# Editing an antibody against a Brevundimonas ricin-domain protein

The binder covers a patch of strands and loops on a RICIN domain-containing protein from Brevundimonas, where exposed hydrophobic side chains sit among charged ones. It is an antibody Fv, and all structures and outcomes here come from prediction, not experiment.

Target sequence: MIRAILPSLLLAALATPSSAQEMGSHERGFYGGDYQIISRMNDLCLNVSGGRIHEGAVLITWDCVGTDNERFRAERVGPDGDMRLTIAGRDGLFCVDTPWQQGQQLRLARCQSGSPAQTWRFTGREPFAIRGAYGFCINIEGQRQTRGTRVIAWRCSDEPNEAWTFNPVR

Starting binder: VH: EVQLVESGGGLIQPGGSLRLSCAASGLINSLPAMHWVRQAPGKGLEWVSVLTALGKTYYADSVKGRFTISRNNSKNTLYLQMNSLRAEDTAIYYCARPTPNGGLSWGQGTLVTVSS VL: DIQMTQSPSSVSASVGDRVTITCRASQGINDFLAWYQQKPGKAPQLLIYAASSLQSGVPPRFSGSGSGTDFTLTITSLQPEDFASYYCQQLLSVTPITFGGGTKVEIK

A model of the two together, with the target as the first chain:
């Protein structure tokens, strides 16, 4: 069996820099730094309404402005790619927490180890669907383009209002 | 305390081109929507263009097809490329961005004069 | 697009006067409204956001009110530094943002 690929494999080594660079951008894990979580649909940031980070604070879309209430961390919480989305408040660490009922607004809750409601999985490639418990995704209510729109838990639908991009912020 | 500083204005003949710059030091990495707004002498404020966080662009009908908004993130700079300039494009051009509480924060503007 | 109608276009007033400027939106914008002050040769400066919230450093003689479609800026005791142009701007939609036509407050 003649493999004319031996010379062509050396030509495939010519793709090494390009391949490594492309793999790096696709397979990079999340750093220990902050991210804005930006809707691909309307170019607005996931935002803690009212600016104060506390138990029960609700999530909306708002202009990306770099303030603390739009800066999240994505932290691995198990071997299978499960993540939590955390944000630091004056009174401790808070997590994005999914409600049990479809259509209810996402809230912050104090981070609790092992909580299914605070466990997320990013699906596919960026822009990610962010899938939580109960088969829900992080969803922009009504696919609205306006600031101040509620961010809700909704059955994952592959629609643009469930597609999110993570932007590192220092 | 973001500062916006426009430059590149000047005197140009009709049909000419100019590129305006807006230095937005310390801001671009947070990807704010960036606007150009102009004001003709003695007139009100007129929105010109926006570049959104993920790079979508929108233009006023009066400049569509002639003006192009863009940015260079590594230089923290917003641009407005203005082609096929007309006398009615004469204005002070401001760059502006949303503030956390709402409203706009403005640069000081750069004057563009289109005259024979 | 959301049209903003501002009136009056100009006001002649004396120091100490009360000045009222109105702005009407072509559709409901809740409280997503800003007011700017612009002095001659200067860029606009944010005065009021969210219809009624004063920007840091703005004197309490300025107040904003209204919601929905009808909004008012009030200066309760006009000072020499308040002779300027004033603009409202809707904050609900950003593609495009839209401004009122402006109000010039002049010395009588």
């Amino acid at each position: 069996m003649i493999r004319a690929i031996l010379p062509s494999l050396l030509l495939a080594a010519l793709a090494t820099p390009s391949s490594a660079q492309e793999m790096g951008s696709h397979e990079r894990g999340f750093y220990g730094g902050d991210y804005q979580i930006i809707s691909r649909m309307n170019d607005l940031c996931l935002n803690v309404s009212g600016g104060r980070i506390h138990e029960g604070a609700v999530l909306i879309t708002w202009d990306c402005v770099g303030t603390d209430n739009e800066r999240f961390r994505a932290e691995r919480v198990g071997p299978d790619g499960d993540m939590r989305l955390t944000i630091a408040g004056r009174d401790g660490l808070f997590c994005v927490d999914t409600p049990w009922q479809q259509g209810q607004q996402l809230r912050l809750a104090r981070c609790q180890s092992g909580s299914p409601a605070q466990t997320w999985r990013f699906t596919g490639r960026e822009p990610f669907a962010i899938r939580g418990a109960y088969g829900f995704c992080i969803n922009i209510e009504g696919q609205r383009q306006t600031r101040g729109t509620r961010v809700i838990a909704w059955r994952c639908s592959d629609e643009p209002n469930e597609a999110w991009t993570f932007n590192p912020v220092r | 305390e973001v500062q916006l500083v426009e430059s590149g204005g000047g005197l140009i003949q009709p049909g000419g081109s100019l590129r305006l710059s807006c230095a937005a030091s310390g801001l671009i990495n947070s990807l704010p929507a960036m606007h150009w707004v102009r004001q003709a002498p003695g007139k009100g404020l007129e929105w010109v263009s926006v570049l959104t966080a993920l790079g979508k662009t929108y233009y006023a009908d009066s400049v569509k097809g002639r003006f192009t908004i863009s940015r260079n993130n590594s230089k923290n700079t917003l641009y407005l490329q203005m082609n096929s300039l007309r006398a009615e494009d004469t204005a002070i051009y401001y760059c502006a961005r949303p503030t956390p509480n709402g409203g706009l924060s403005w640069g000081q503007g750069t004057l563009v004069t289109v005259s024979s | 697009d959301i049209q903003m109608t501002q009136s009056p276009s100009s006001v002649s007033a004396s120091v100490g006067d009360r000045v009222t400027i109105t702005c009407r939106a072509s559709q409901g914008i809740n409280d997503f409204l800003a007011w700017y002050q612009q002095k001659p040769g200067k860029a606009p400066q944010l005065l009021i956001y969210a219809a009624s919230s004063l920007q840091s450093g703005v004197p309490p003689r300025f107040s904003g009110s209204g919601s929905g479609t009808d909004f008012t800026l009030t200066i309760t005791s006009l000072q020499p530094e308040d002779f300027a142009s004033y603009y409202c701007q809707q904050l609900l939609s950003v593609t495009p943002i839209t401004f009122g036509g402006g109000t010039k407050v002049e010395i009588k």

Numbering is sequential along each chain. H: and L: mark the binder's heavy and light chains, and unprefixed residues belong to the target. Initially, CDR-H1 meets Q36 and N167, CDR-H2 covers I38, R40 and D43, CDR-H3 runs along W62 to T67, and the light chain reaches W62, T146 and R147.

## 1. H:T52N

Following H:T52N in CDR-H2, the predicted complex is much less stable. The threonine rests against D43 and hydrogen-bonds to it, but the asparagine variant has no reliable pose. Asparagine can also donate hydrogen bonds, so threonine's compact, branched shape may be what matters.

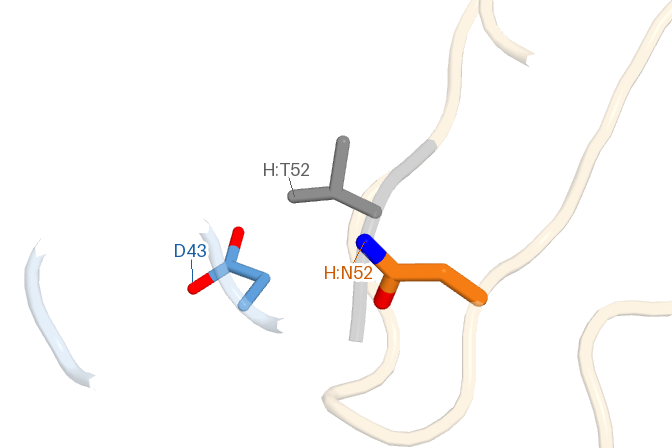
H:T52N beside D43, with the old side chain gray, the new one orange and target residues blue. Dashes in these pictures mark polar contacts in a single prediction; the description keeps to bonds found in a majority of the models.

## 2. H:P32S

With H:P32S in CDR-H1, predicted binding improves on the starting design. Proline only grazes C64, whereas serine hydrogen-bonds to its backbone, a plausible source of the gain. Nearby, H:L31 takes over a bond to Q36 from H:S30 and meets I38, while H:A53 shifts from D43 to C64. This variant becomes the current lead.

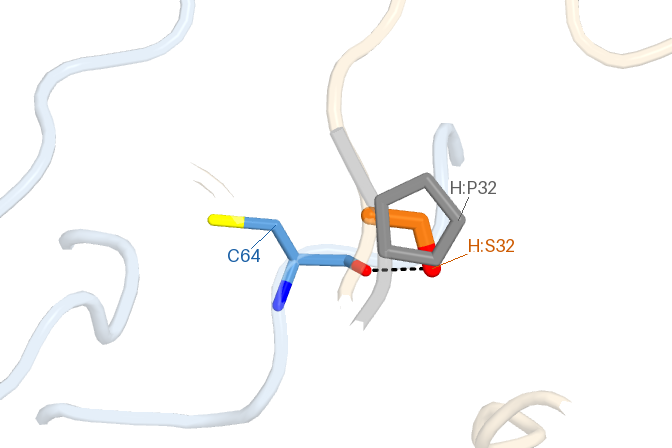
H:P32S beside C64.

## 3. H:G55S and L:L91V

Predicted affinity after H:G55S and L:L91V turns out far lower. In CDR-H2, glycine's faint contact with D43 disappears, while the CDR-L3 valine keeps leucine's backbone bond to R147. CDR-H1 also rearranges, with H:L31 leaving I38 and N167. Glycine may permit a turn that serine strains, but neither edit is tested alone.

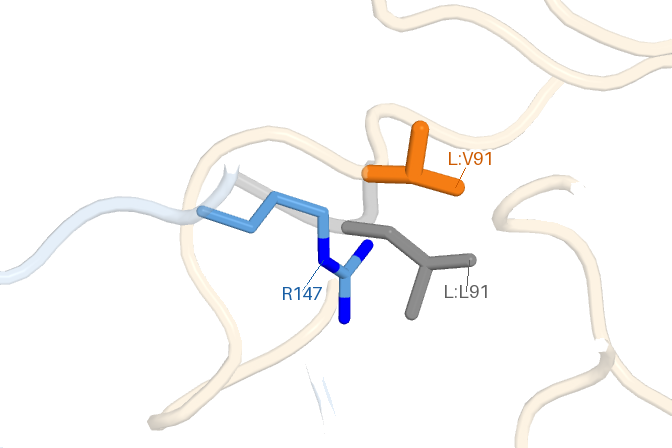
L:L91V beside R147.

## 4. L:F32L

If L:F32L is made in CDR-L1, binding is expected to be poorer. Phenylalanine spans W62 and R147, but the smaller leucine reaches only R147 here, and H:L31 again leaves I38 and N167. Losing cover on the tryptophan ring may explain the drop.

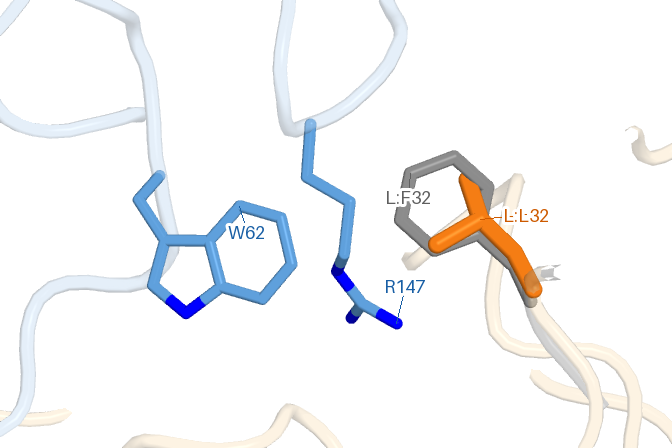
L:F32L with W62 and R147.

## 5. H:L27S and H:R97K

Put simply, H:L27S with H:R97K is predicted to make the binder hold far less tightly. The CDR-H1 leucine brushes V65, and the CDR-H3 arginine hydrogen-bonds to that residue's backbone. The variant has no dependable pose. Lysine keeps the charge but lacks arginine's reach, though losing the leucine could matter just as much.

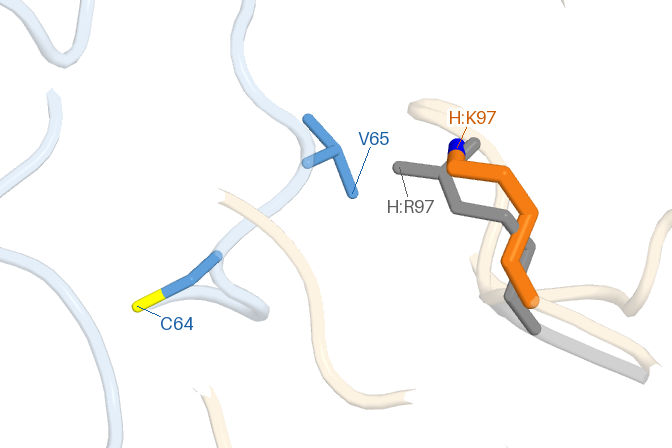
H:R97K near C64 and V65.

## 6. H:L54A

It would seem that H:L54A in CDR-H2 leaves predicted affinity much lower. Leucine lies across I38, R40 and D43, with a backbone bond to D43. Alanine retains only the I38 contact, and CDR-H1 shifts too. A methyl group is probably too small to cover this patch.

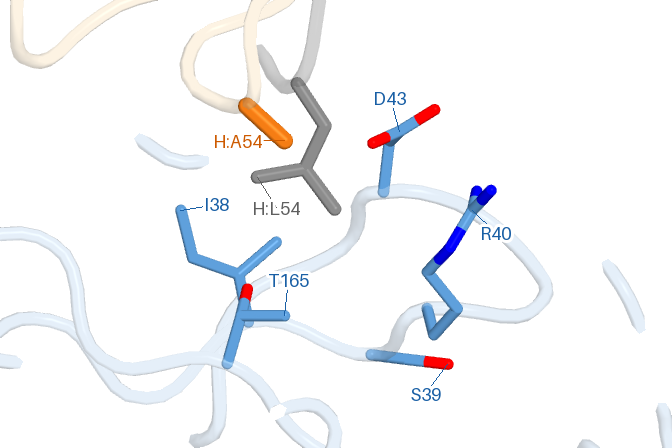
H:L54A with I38, R40, D43 and T165.

## 7. H:A53T, H:K56T and H:R97Q

Following H:A53T, H:K56T and H:R97Q, the modelled complex is far less stable. H:T53 adds I38 to its C64 contact. However, H:T56 gives up lysine's salt bridge to D43 and bond to the R40 backbone, and H:Q97 loses the bond to V65. The shorter, neutral replacements probably cannot reach those partners, though their separate costs are unknown.

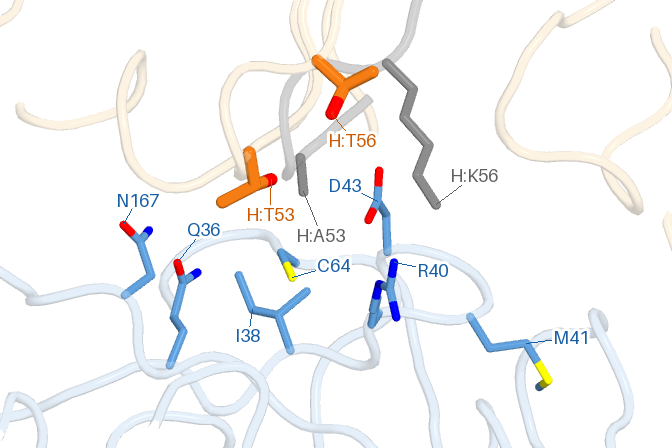
H:A53T and H:K56T with I38, R40, D43 and C64.

## 8. H:S30I and H:L54F

The pairing of H:S30I and H:L54F marks a large predicted regression from the current lead. Isoleucine settles against G66 and V169, which serine only skims. Phenylalanine keeps R40 and the backbone bond to D43 and meets T165, but no longer nestles against I38 or D43. A flat ring may fit worse than branched leucine, although the isoleucine could also be responsible.

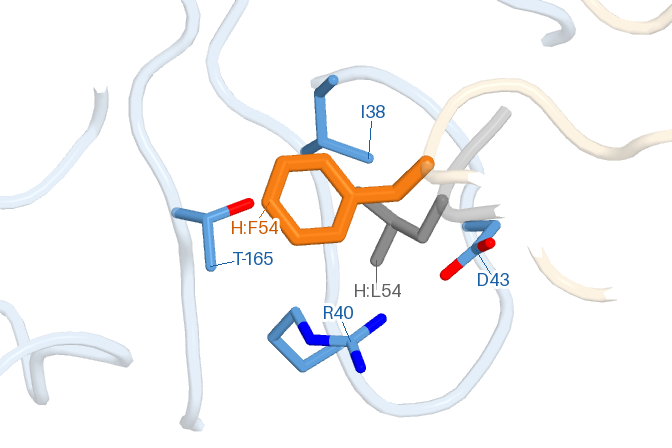
H:L54F with I38, R40, D43 and T165, the old binder laid onto the new pose.

## 9. H:N101Q

Computed affinity after H:N101Q in CDR-H3 is essentially unchanged. Asparagine has no lasting target contact, and the longer glutamine merely brushes W62. Either amide seems to contribute little, and the current lead stays.

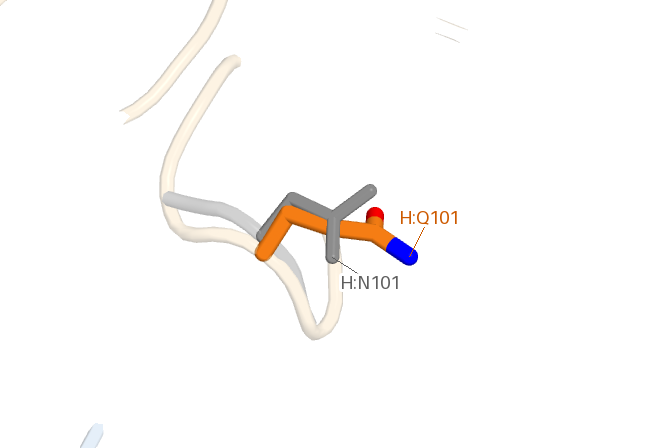
H:N101Q, with no target residue close enough to draw.

## 10. H:L54W, H:P100V and L:L91G

If H:L54W, H:P100V and L:L91G are combined, predicted binding is far poorer. All three original residues make backbone bonds, to D43, W62 and R147 respectively, and the CDR-H3 proline also lies against V65 and T67. No credible pose emerges. Tryptophan may crowd its site, while the other edits may loosen their loops.

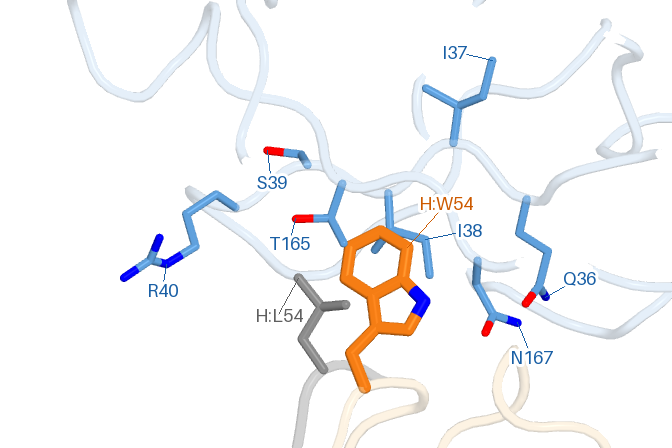
H:L54W near I38, R40 and T165, the variant laid onto the earlier design's pose.

## 11. H:N29G and H:K56R

In short, H:N29G with H:K56R is predicted to tighten the binder's hold. Glycine preserves the CDR-H1 backbone bond to N167. Arginine keeps lysine's links to D43 and the R40 backbone and adds one to the M41 backbone, despite R40's nearby positive charge. Its extra hydrogen-bond donors may help, but glycine could share the credit. Both edits enter the current lead.

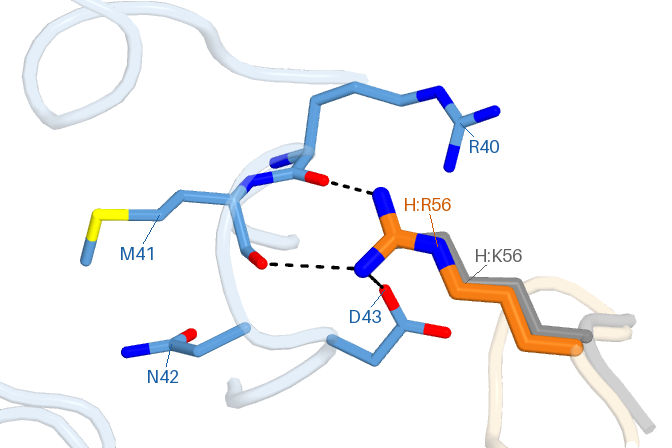
H:K56R with R40, M41 and D43.

## 12. H:L27R, H:R56V and H:N101Y

It appears that H:L27R, H:R56V and H:N101Y leave modelled affinity far lower. The leucine and asparagine only skim V65 and W62, whereas the arginine forms the D43 salt bridge, which valine cannot. That loss is a reasonable suspect, but without a trustworthy pose the cause stays open.

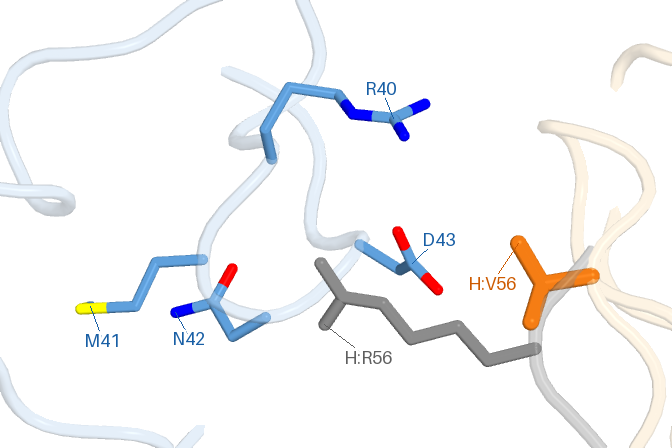
H:R56V near R40, M41 and D43.

## 13. H:S30V, L:F32L and L:S93V

Following H:S30V, L:F32L and L:S93V, the predicted complex is more stable. H:V30 sits against G66, and L:V93 just reaches T146. Unlike in variant 4, L:L32 contacts W62 rather than R147. CDR-L3 engages R147 further, through a backbone bond from L:L92 and contact with L:V94, while H:L54 loses its backbone bond to D43.

Keeping both W62 and R147 covered may be why leucine is tolerated this time, though no single edit can be credited. All three join the current lead.

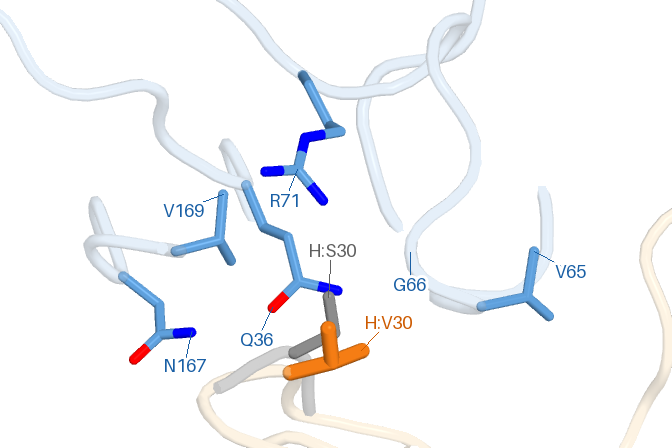
H:S30V with G66, Q36, N167 and V169.

## 14. H:P98F, H:T99Y and H:G102P

With H:P98F, H:T99Y and H:G102P in CDR-H3, predicted binding falls far behind the current lead. Beforehand, H:P98 lies against D63 and V65, H:T99 grazes V65, and the H:G102 backbone bonds to R147. Afterwards there is no convincing pose. Two aromatic rings and a relocated proline could well reshape the loop.

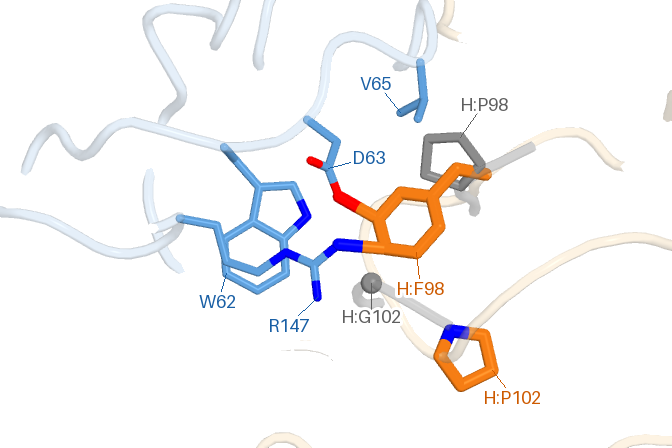
H:P98F and H:G102P near W62, D63, V65 and R147.

## What this target wants

The best design is variant 13, predicted to bind far better than the start. It carries H:N29G, H:S30V, H:P32S, H:K56R, L:F32L and L:S93V.

Final binder: VH: EVQLVESGGGLIQPGGSLRLSCAASGLIGVLSAMHWVRQAPGKGLEWVSVLTALGRTYYADSVKGRFTISRNNSKNTLYLQMNSLRAEDTAIYYCARPTPNGGLSWGQGTLVTVSS VL: DIQMTQSPSSVSASVGDRVTITCRASQGINDLLAWYQQKPGKAPQLLIYAASSLQSGVPPRFSGSGSGTDFTLTITSLQPEDFASYYCQQLLVVTPITFGGGTKVEIK

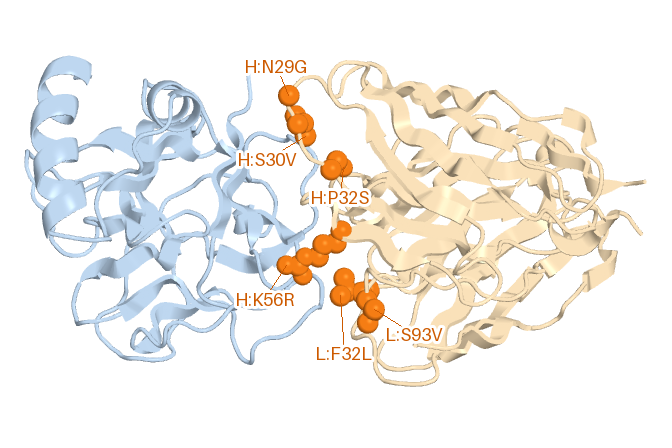
The final complex, target pale blue and binder pale orange, with changed side chains as orange spheres.

Around D43, the predictions favor threonine at H:52, a mid-sized hydrophobic leucine at H:54 and a long, positive side chain at H:56. They favor serine at H:32 for bonding to the C64 backbone, with H:L31 against I38 and N167. They also favor hydrophobic cover for W62 from L:32, and a CDR-L3 that holds R147 through backbone bonds and nonpolar contact.

The clearest things to avoid are asparagine at H:52 and alanine at H:54. Evidence from combined edits also argues, less directly, against aromatics at H:54, short neutral residues at H:56, and replacing H:R97 or the prolines and H:G102 that shape CDR-H3.